Minibinder design against an archaeal DUF7736 domain

Target, a DUF7736 domain-containing protein from Candidatus Naiadarchaeales (possibly a single domain of it): MMNIDDEILALAEGEMREFFKERLSRVTKERKISVLKTLRKYGSNHWWNSKDTAFIARWQLYEDISIVPIDIFQEGLEELLGKKVMSHELIARQRLRKEAEAAVEQFDNGVLPRRKNQKEVDKIIKKAIAELRRMKRKRGVIPFEIEKNWGEIERP

Starting binder, 92 residues: MSEEERKKKAMKNNFESFIVLAKARGYSEEEAKKLLENPPESPKELVKVMKKVLKKVKKEKGEKKYKELKKEAKKLLKLYNENFGDGFSDFE

Co-folded model of the target and the binder:
């Protein structure tokens, strides 16, 4: 039996776990619930634990709730977009999402410099975006159903 | 990276963004350079700098530019608080 803090921390490793510990000491229960609900959407895909900041940023860009440290998110976006990304630009998520999608397409067409293993990373990101869109179409239903099937959630 | 190092980096990035936004609303390039030479090192110092800049923008550039910059500054502080939980209740 784990409290909400323990459930969140069990999903994080290394430096990310340290960051989660500090944030949990400073946020409301409502925020903790929102964070845990967001993390649970991804099953075993714990993208926030990745060592590839660009990979993290591609996922964080599609979440409205801040999961990872701001500096990691900004660094990853700068790598993805090939330009400095300022804090005020992080607020305009829709525009950044379009820019990020265009950058991936330009890599697929050979316009942007290739990173080592970029092809595999792009496949993972495209699959992640598709999964996120699927979750949004079934928002509130599929995650709840999965939790009930784990035997950890009391049935009403 | 330690929590303090993350906070300092986030502060620096927010401050730099605020200065860019302030210049776009007419804040003096010369004054902006002076602020960048002595960046705030805490959320409390950042808020003090933001309030001083906002007051000058309101006086010199008018209510509309003041309200736009204030709204953007509030969003920058909210982004910081989502990571670190340091409330900025004085910034209304």
């Amino acid at each position: 039996m784990m409290n909400i803090d323990d459930e969140i921390l069990a999903l994080a490793e290394g430096e990310m776990r340290e960051f989660f510990k500090e944030r949990l000491s400073r946020v409301t229960k409502e925020r903790k619930i929102s964070v845990l609900k967001t993390l649970r959407k991804y099953g075993s895909n714990h993208w926030w634990n990745s060592k590839d900041t660009a990979f993290i940023a591609r996922w964080q860009l599609y979440e409205d709730i801040s999961i990872v440290p701001i500096d990691i998110f900004q660094e990853g976006l700068e790598e993805l977009l090939g330009k400095k990304v300022m804090s005020h630009e992080l607020i305009a998520r829709q525009r950044l999402r379009k820019e990020a999608e265009a950058a991936v397409e330009q890599f697929d067409n050979g316009v942007l410099p290739r990173r080592k293993n970029q092809k595999e990373v792009d496949k993972i990101i495209k699959k992640a975006i598709a999964e996120l869109r699927r979750m949004k179409r079934k928002r509130g239903v599929i995650p709840f159903e999965i939790e009930k099937n784990w035997g950890e959630i009391e049935r009403p | 990276m330690s929590e303090e190092e993350r906070k300092k980096k986030a502060m620096k990035n927010n401050f730099e963004s605020f200065i860019v936004l302030a210049k776009a609303r007419g804040y003096s390039e010369e004054e902006a350079k002076k602020l960048l030479e002595n960046p705030p090192e805490s959320p409390k110092e950042l808020v003090k700098v933001m309030k001083k800049v906002l007051k000058k923008v309101k006086k010199e550039k008018g209510e509309k530019k003041y309200k736009e910059l204030k709204k953007e500054a509030k969003k920058l502080l909210k982004l910081y608080n989502e990571n670190f939980g340091d409330g900025f209740s004085d910034f209304e």

The site was mostly helical. In the starting model, the binder's first helix ran past target Glu15, Glu22, Asp71, Gln74 and His88, while its fourth lay against target Phe19, Ile70, Leu90 and Ile91. All structures and binding effects here were computed, not measured. Each trial mutated the best design so far, called the parent.

Trial 1 was S17E/E82K. Binder Ser17 had hydrogen-bonded to target His88 and the backbone of Ser87 and His88, while Glu82 only grazed target Arg23, Arg31 and Ser66. The variant was far less likely to bind, by the model, and had no reliable pose. Glutamate may not fit the serine's close quarters, or lysine may be repelled by the arginines.

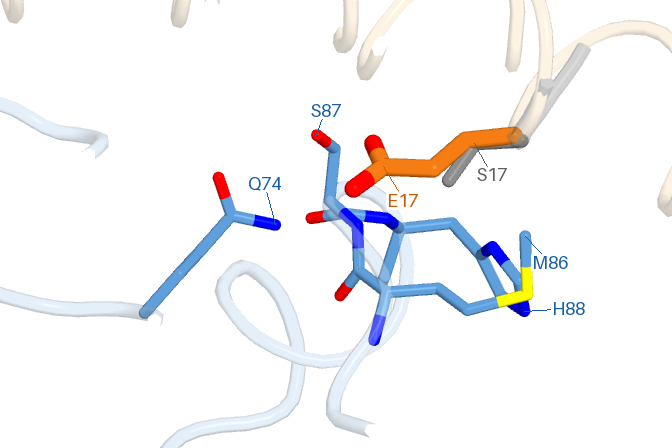
S17E overlaid on the parent's pose near target Ser87 and His88, with the old side chain gray, the new one orange and target residues blue. The close-ups each come from a single predicted structure, whose polar contacts are dashed; the text counts only contacts that most of the models share.

Trial 2 made M1V/L79F. Binder Met1 had a backbone hydrogen bond to target Glu15, and Leu79 packed against target Ile70 and Leu90. The pair was predicted to be harmful. The pose changed, with Val1 just brushing target Lys127 and Phe79 adding target Ser87 and Ile91 to its contacts. The ring may have displaced the binder, though neither mutation was tested alone.

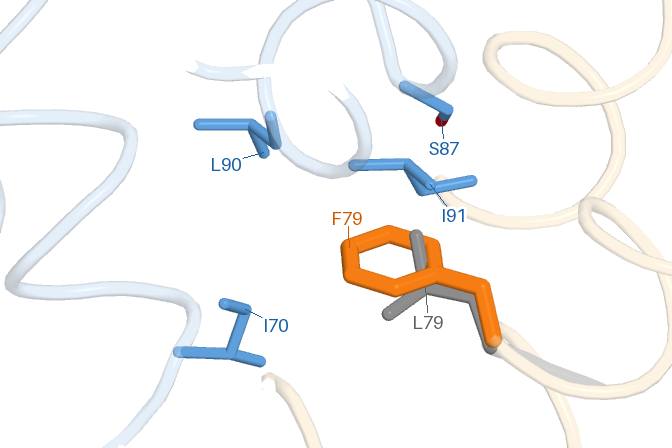
L79F among target Ile70, Ser87, Leu90 and Ile91, with the parent overlaid on the variant's pose.

Trial 3 combined R6D/N13H. Binder Arg6 had formed salt bridges with target Glu15 and Asp71 and packed on Pro69, while Asn13 hydrogen-bonded to target Gln74. This was a much poorer predicted binder, with no dependable pose. Placing aspartate beside target carboxylates was a plausible cause, but the histidine may have contributed.

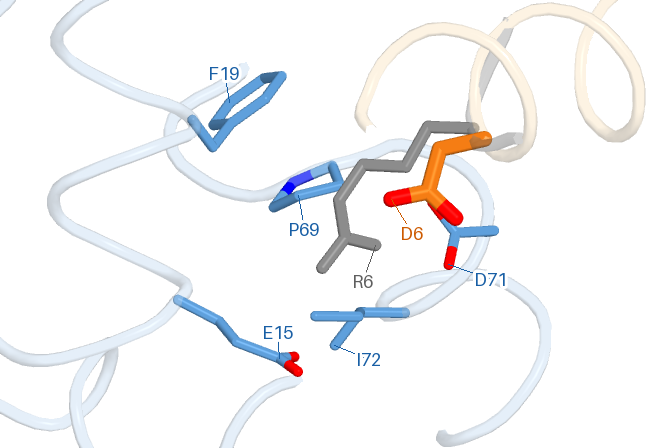
R6D overlaid on the parent's pose near target Glu15, Pro69 and Asp71.

Trial 4 was E16V/L79M. Binder Glu16 had a salt bridge to target Lys84, and Leu79 lay against target Ile70 and Leu90. The model made binding far less likely and could not place the variant with confidence. Valine cannot form a salt bridge and suits helices poorly, although its effect could not be separated from the methionine's.

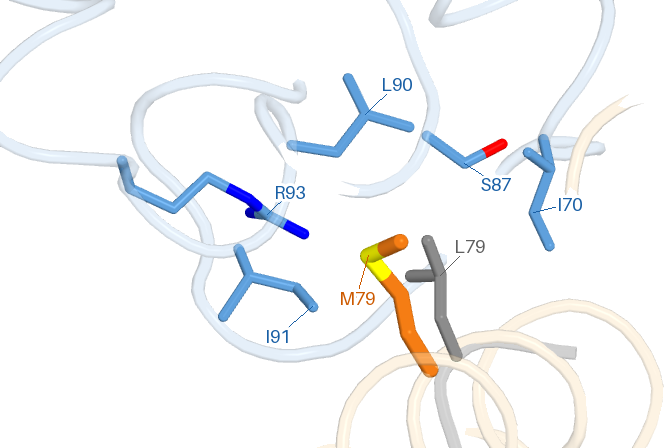
L79M overlaid on the parent's pose near target Ile70, Leu90 and Ile91.

Trial 5 made R6M alone, replacing the arginine paired with target Glu15 and Asp71. It was predicted to be very harmful, and no trustworthy pose emerged. Methionine is long but cannot donate a side-chain hydrogen bond, so this acidic patch probably needed a polar partner.

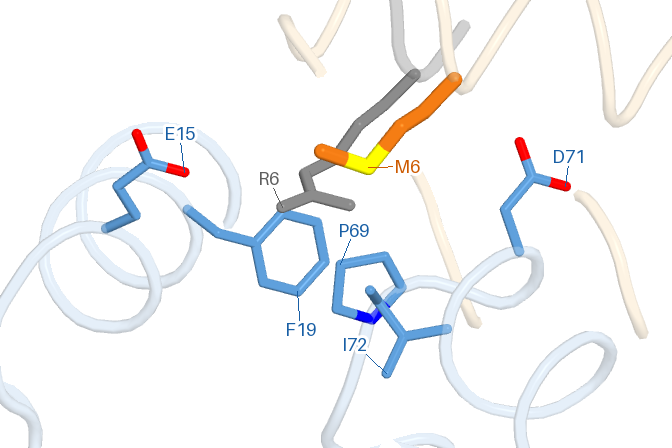
R6M near target Glu15, Pro69 and Asp71.

Trial 6 was L76F, at a fourth-helix leucine touching target Ser87, His88 and Ile91. The variant was a better predicted binder and became the parent. Phe76 kept Ser87 and His88 but left Ile91. Binder Lys9 gained a salt bridge to target Glu75, and binder Asn13 and Ser17 made new contacts with target Ser87. The flat ring may have suited His88 and helped seat the first helix.

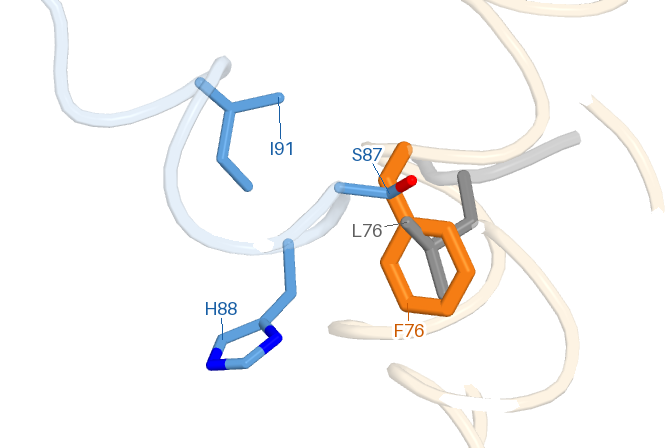
L76F beside target Ser87, His88 and Ile91.

Trial 7 combined E3Y/S89E. Binder Glu3 had a salt bridge to target Arg26 but pressed against the like-charged Glu22, while Ser89, in a loop, had no lasting target contact. The pair was predicted to be helpful, and both were carried forward. Tyr3 packed against target Phe19, Glu22, Arg23 and Arg26, binder Glu4 took over the salt bridge, and Glu89 stayed out of contact. Relief of the repulsion could explain the gain, though neither mutation was isolated.

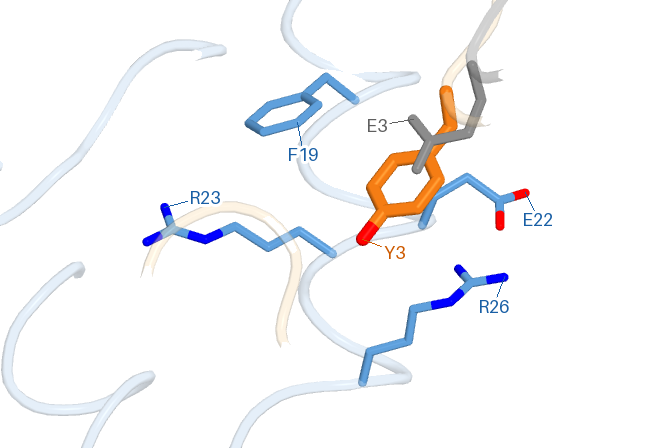
E3Y among target Phe19, Glu22, Arg23 and Arg26.

Trial 8 made R6H. Binder Arg6 still bridged target Glu15 and Asp71, and by now packed on Ile72 as well as Pro69. The variant was more likely to bind, by the model, and became the parent. His6 lost the salt bridges but kept the packing and hydrogen-bonded to Asp71, while binder Phe84 gained contact with target Ile70. Taken with the methionine result, this suggested that a donor for Asp71 mattered more than a full positive charge.

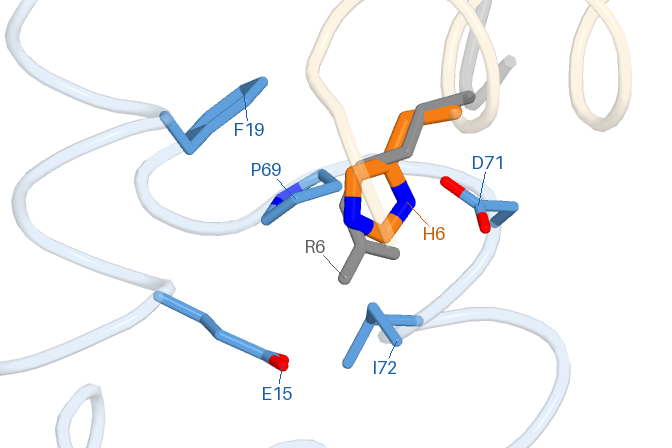
R6H near target Glu15, Pro69, Asp71 and Ile72.

Trial 9 was F84Y, at the binder ring resting on target Phe19 and Ile70. It gave a poorer predicted binder. Tyr84 kept those contacts, but binder Leu79 lost target Ile70, and binder Asn83 lost both its packing on target Pro69 and its hydrogen bond to the Ile70 backbone. Accommodating the hydroxyl may have shifted the fourth helix.

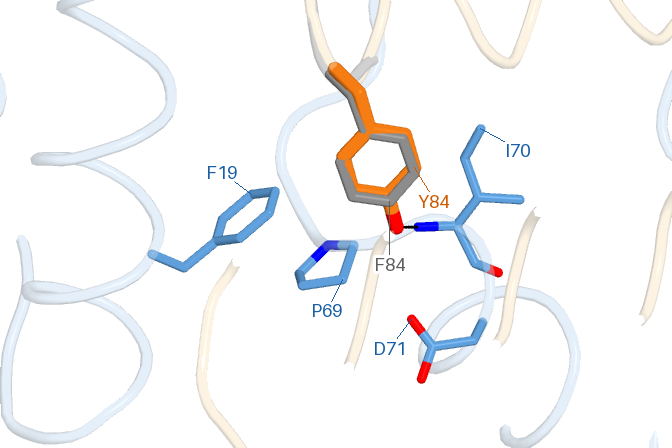
F84Y near target Phe19, Pro69 and Ile70, with the parent overlaid on the variant's pose.

Trial 10 made N13A. Binder Asn13 had packed on and hydrogen-bonded to target Gln74, with a backbone hydrogen bond to target Ser87. The mutation was predicted to be harmless but no improvement, so the parent stayed. Ala13 kept only the backbone bond, suggesting that the Gln74 contact was dispensable.

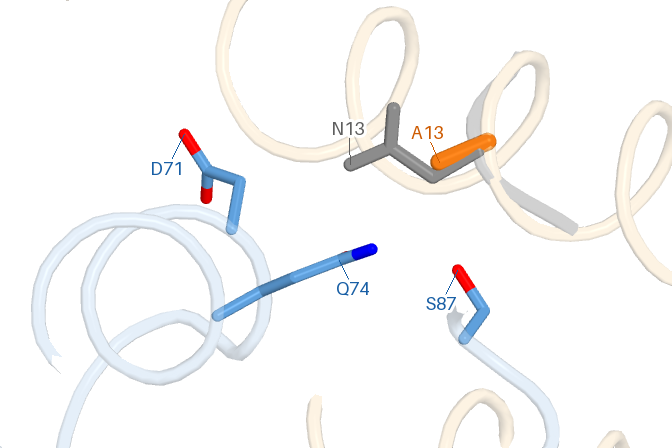
N13A near target Asp71, Gln74 and Ser87.

Trial 11 combined E4K/L21E. Binder Glu4 had the salt bridge to target Arg26, and Leu21 packed on target His88. By the model, this variant was much less likely to bind. Lys4 made no steady contact, while Glu21 still touched His88 and hydrogen-bonded to it. That bond may not have repaid the loss of the salt bridge, the cost of partly burying a carboxylate, or both.

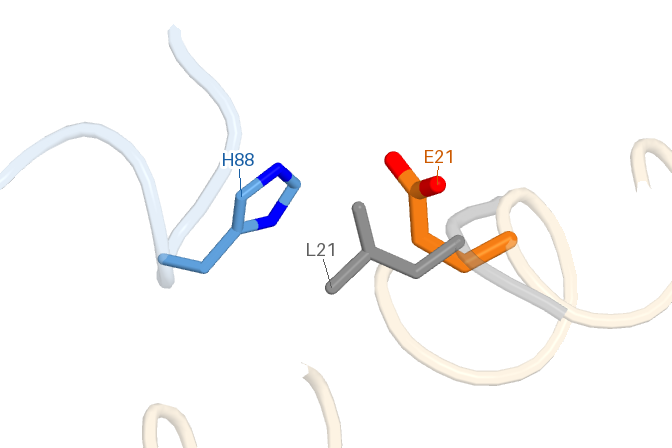
L21E beside target His88.

Trial 12 was L79A, at a leucine now packed against target Ile70, Leu90 and Ile91. Predicted binding was about the same, and the parent was retained. Ala79 scarcely reached Ile70, so the leucine's packing apparently contributed little. The earlier phenylalanine and methionine variants may have suffered from shape or from their accompanying mutations.

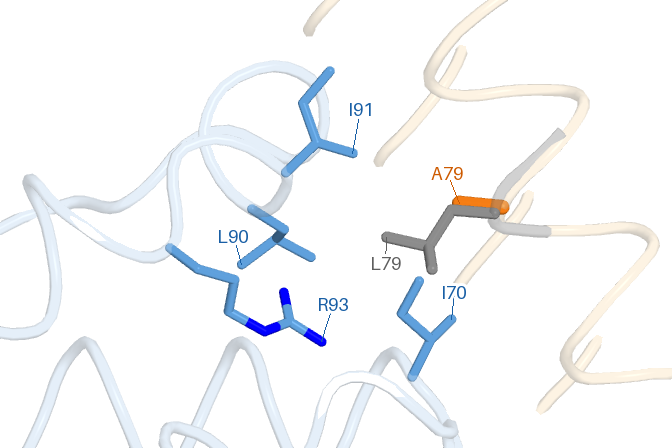
L79A near target Ile70, Leu90 and Ile91.

Trial 13 made N13R, again replacing the asparagine bonded to target Gln74 and Ser87. The variant was about as likely to bind as the parent, by the model, and was not kept. Arg13 packed on Gln74, retained the backbone bond and added a salt bridge to target Glu78. As with alanine, the side chain seemed to matter little, perhaps because it was exposed to solvent.

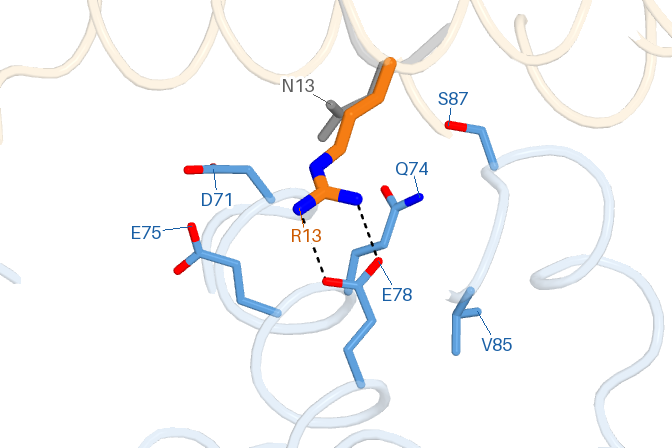
R13 from the N13R mutation near target Gln74, Glu78 and Ser87.

Trial 14 was A10L, at a first-helix alanine that only skimmed target Ile70 and Asp71. The mutation was predicted to be very harmful. Leu10 packed on Ile70, but binder Phe84 lost that same residue and binder Asn83 lost its hydrogen bond to target Ser66. The larger side chain probably crowded out the end of the fourth helix.

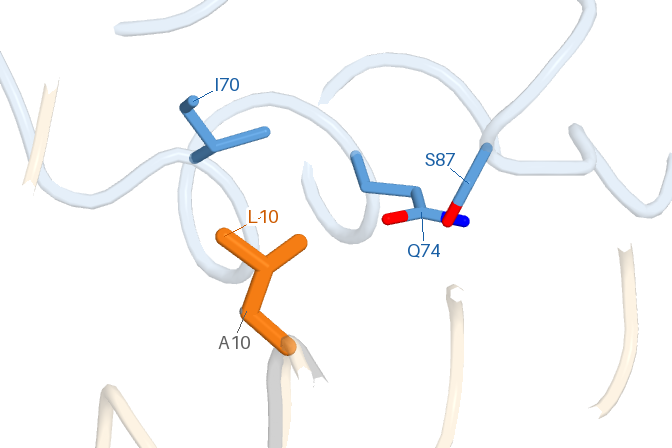
A10L near target Ile70, Gln74 and Ser87.

Trial 15 made L21F, at the leucine against target His88. The result was a far poorer predicted binder. Phe21 still packed on His88, but at the other end of the site binder Glu4 lost target Arg26, and binder Glu82 lost target Arg23 and Arg31. The ring may have tilted the binder. Together with the glutamate variant, this hinted that both size and nonpolar character mattered here.

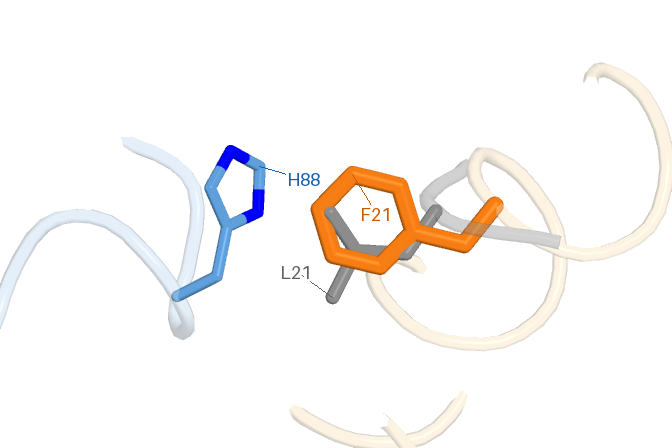
L21F beside target His88.

Trial 16 was Y3N, replacing the tyrosine spread across target Phe19, Glu22, Arg23 and Arg26. The change was predicted to be roughly neutral, and the parent stayed. Asn3 touched only Glu22, hydrogen-bonding to it, and the Glu4 and Glu82 contacts lost in the previous trial were lost here too. Those losses alone therefore seemed insufficient to explain L21F, and avoiding a negative charge at position 3 probably mattered more than having a ring.

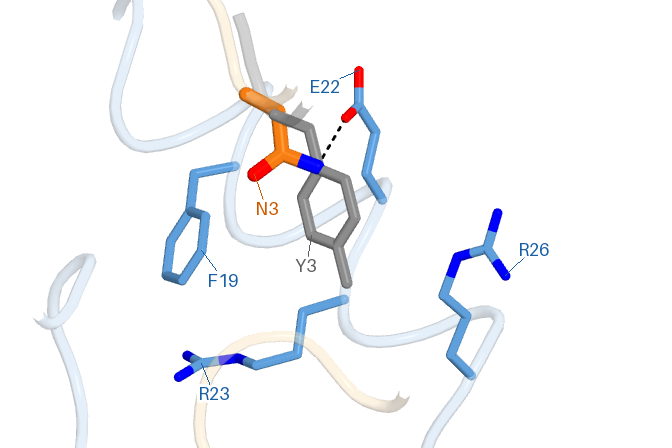
Y3N among target Phe19, Glu22, Arg23 and Arg26.

The best design came from trial 8 and carried E3Y/R6H/L76F/S89E. It was a far better predicted binder than the start, with a confidently modelled interface.

Final binder: MSYEEHKKKAMKNNFESFIVLAKARGYSEEEAKKLLENPPESPKELVKVMKKVLKKVKKEKGEKKYKELKKEAKKFLKLYNENFGDGFEDFE

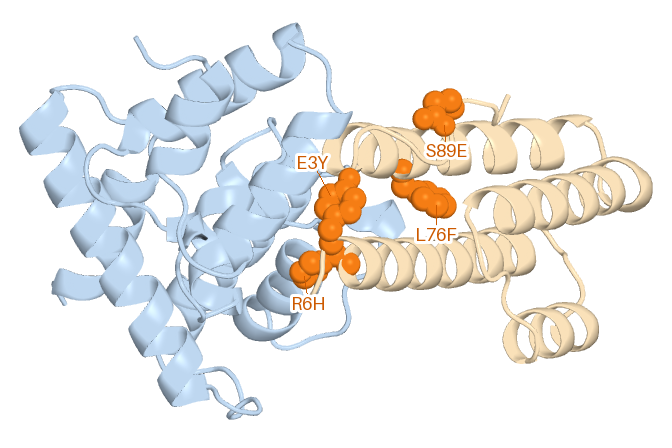
The final complex, with the target pale blue, the binder pale orange and side chains differing from the start as orange spheres.

Overall, the predictions favored a binder with a hydrogen-bond donor at position 6, preferably histidine, facing target Asp71. Around target His88 they favored phenylalanine at binder position 76 and leucine at 21, and around target Ile70, alanine at 10 and phenylalanine at 84. An uncharged tyrosine or asparagine at binder position 3 suited target Glu22. Binder Ser17 and Asn83 supplied hydrogen bonds to the target backbone and seemed worth preserving, though neither was mutated alone. Position 13 accepted small or long side chains, and 79 accepted alanine. The predictions argued against a nonpolar residue at 6, extra bulk at 10 or 21, a hydroxyl on the ring at 84 and, less certainly, acidic side chains at 3, 6, 17 or 21.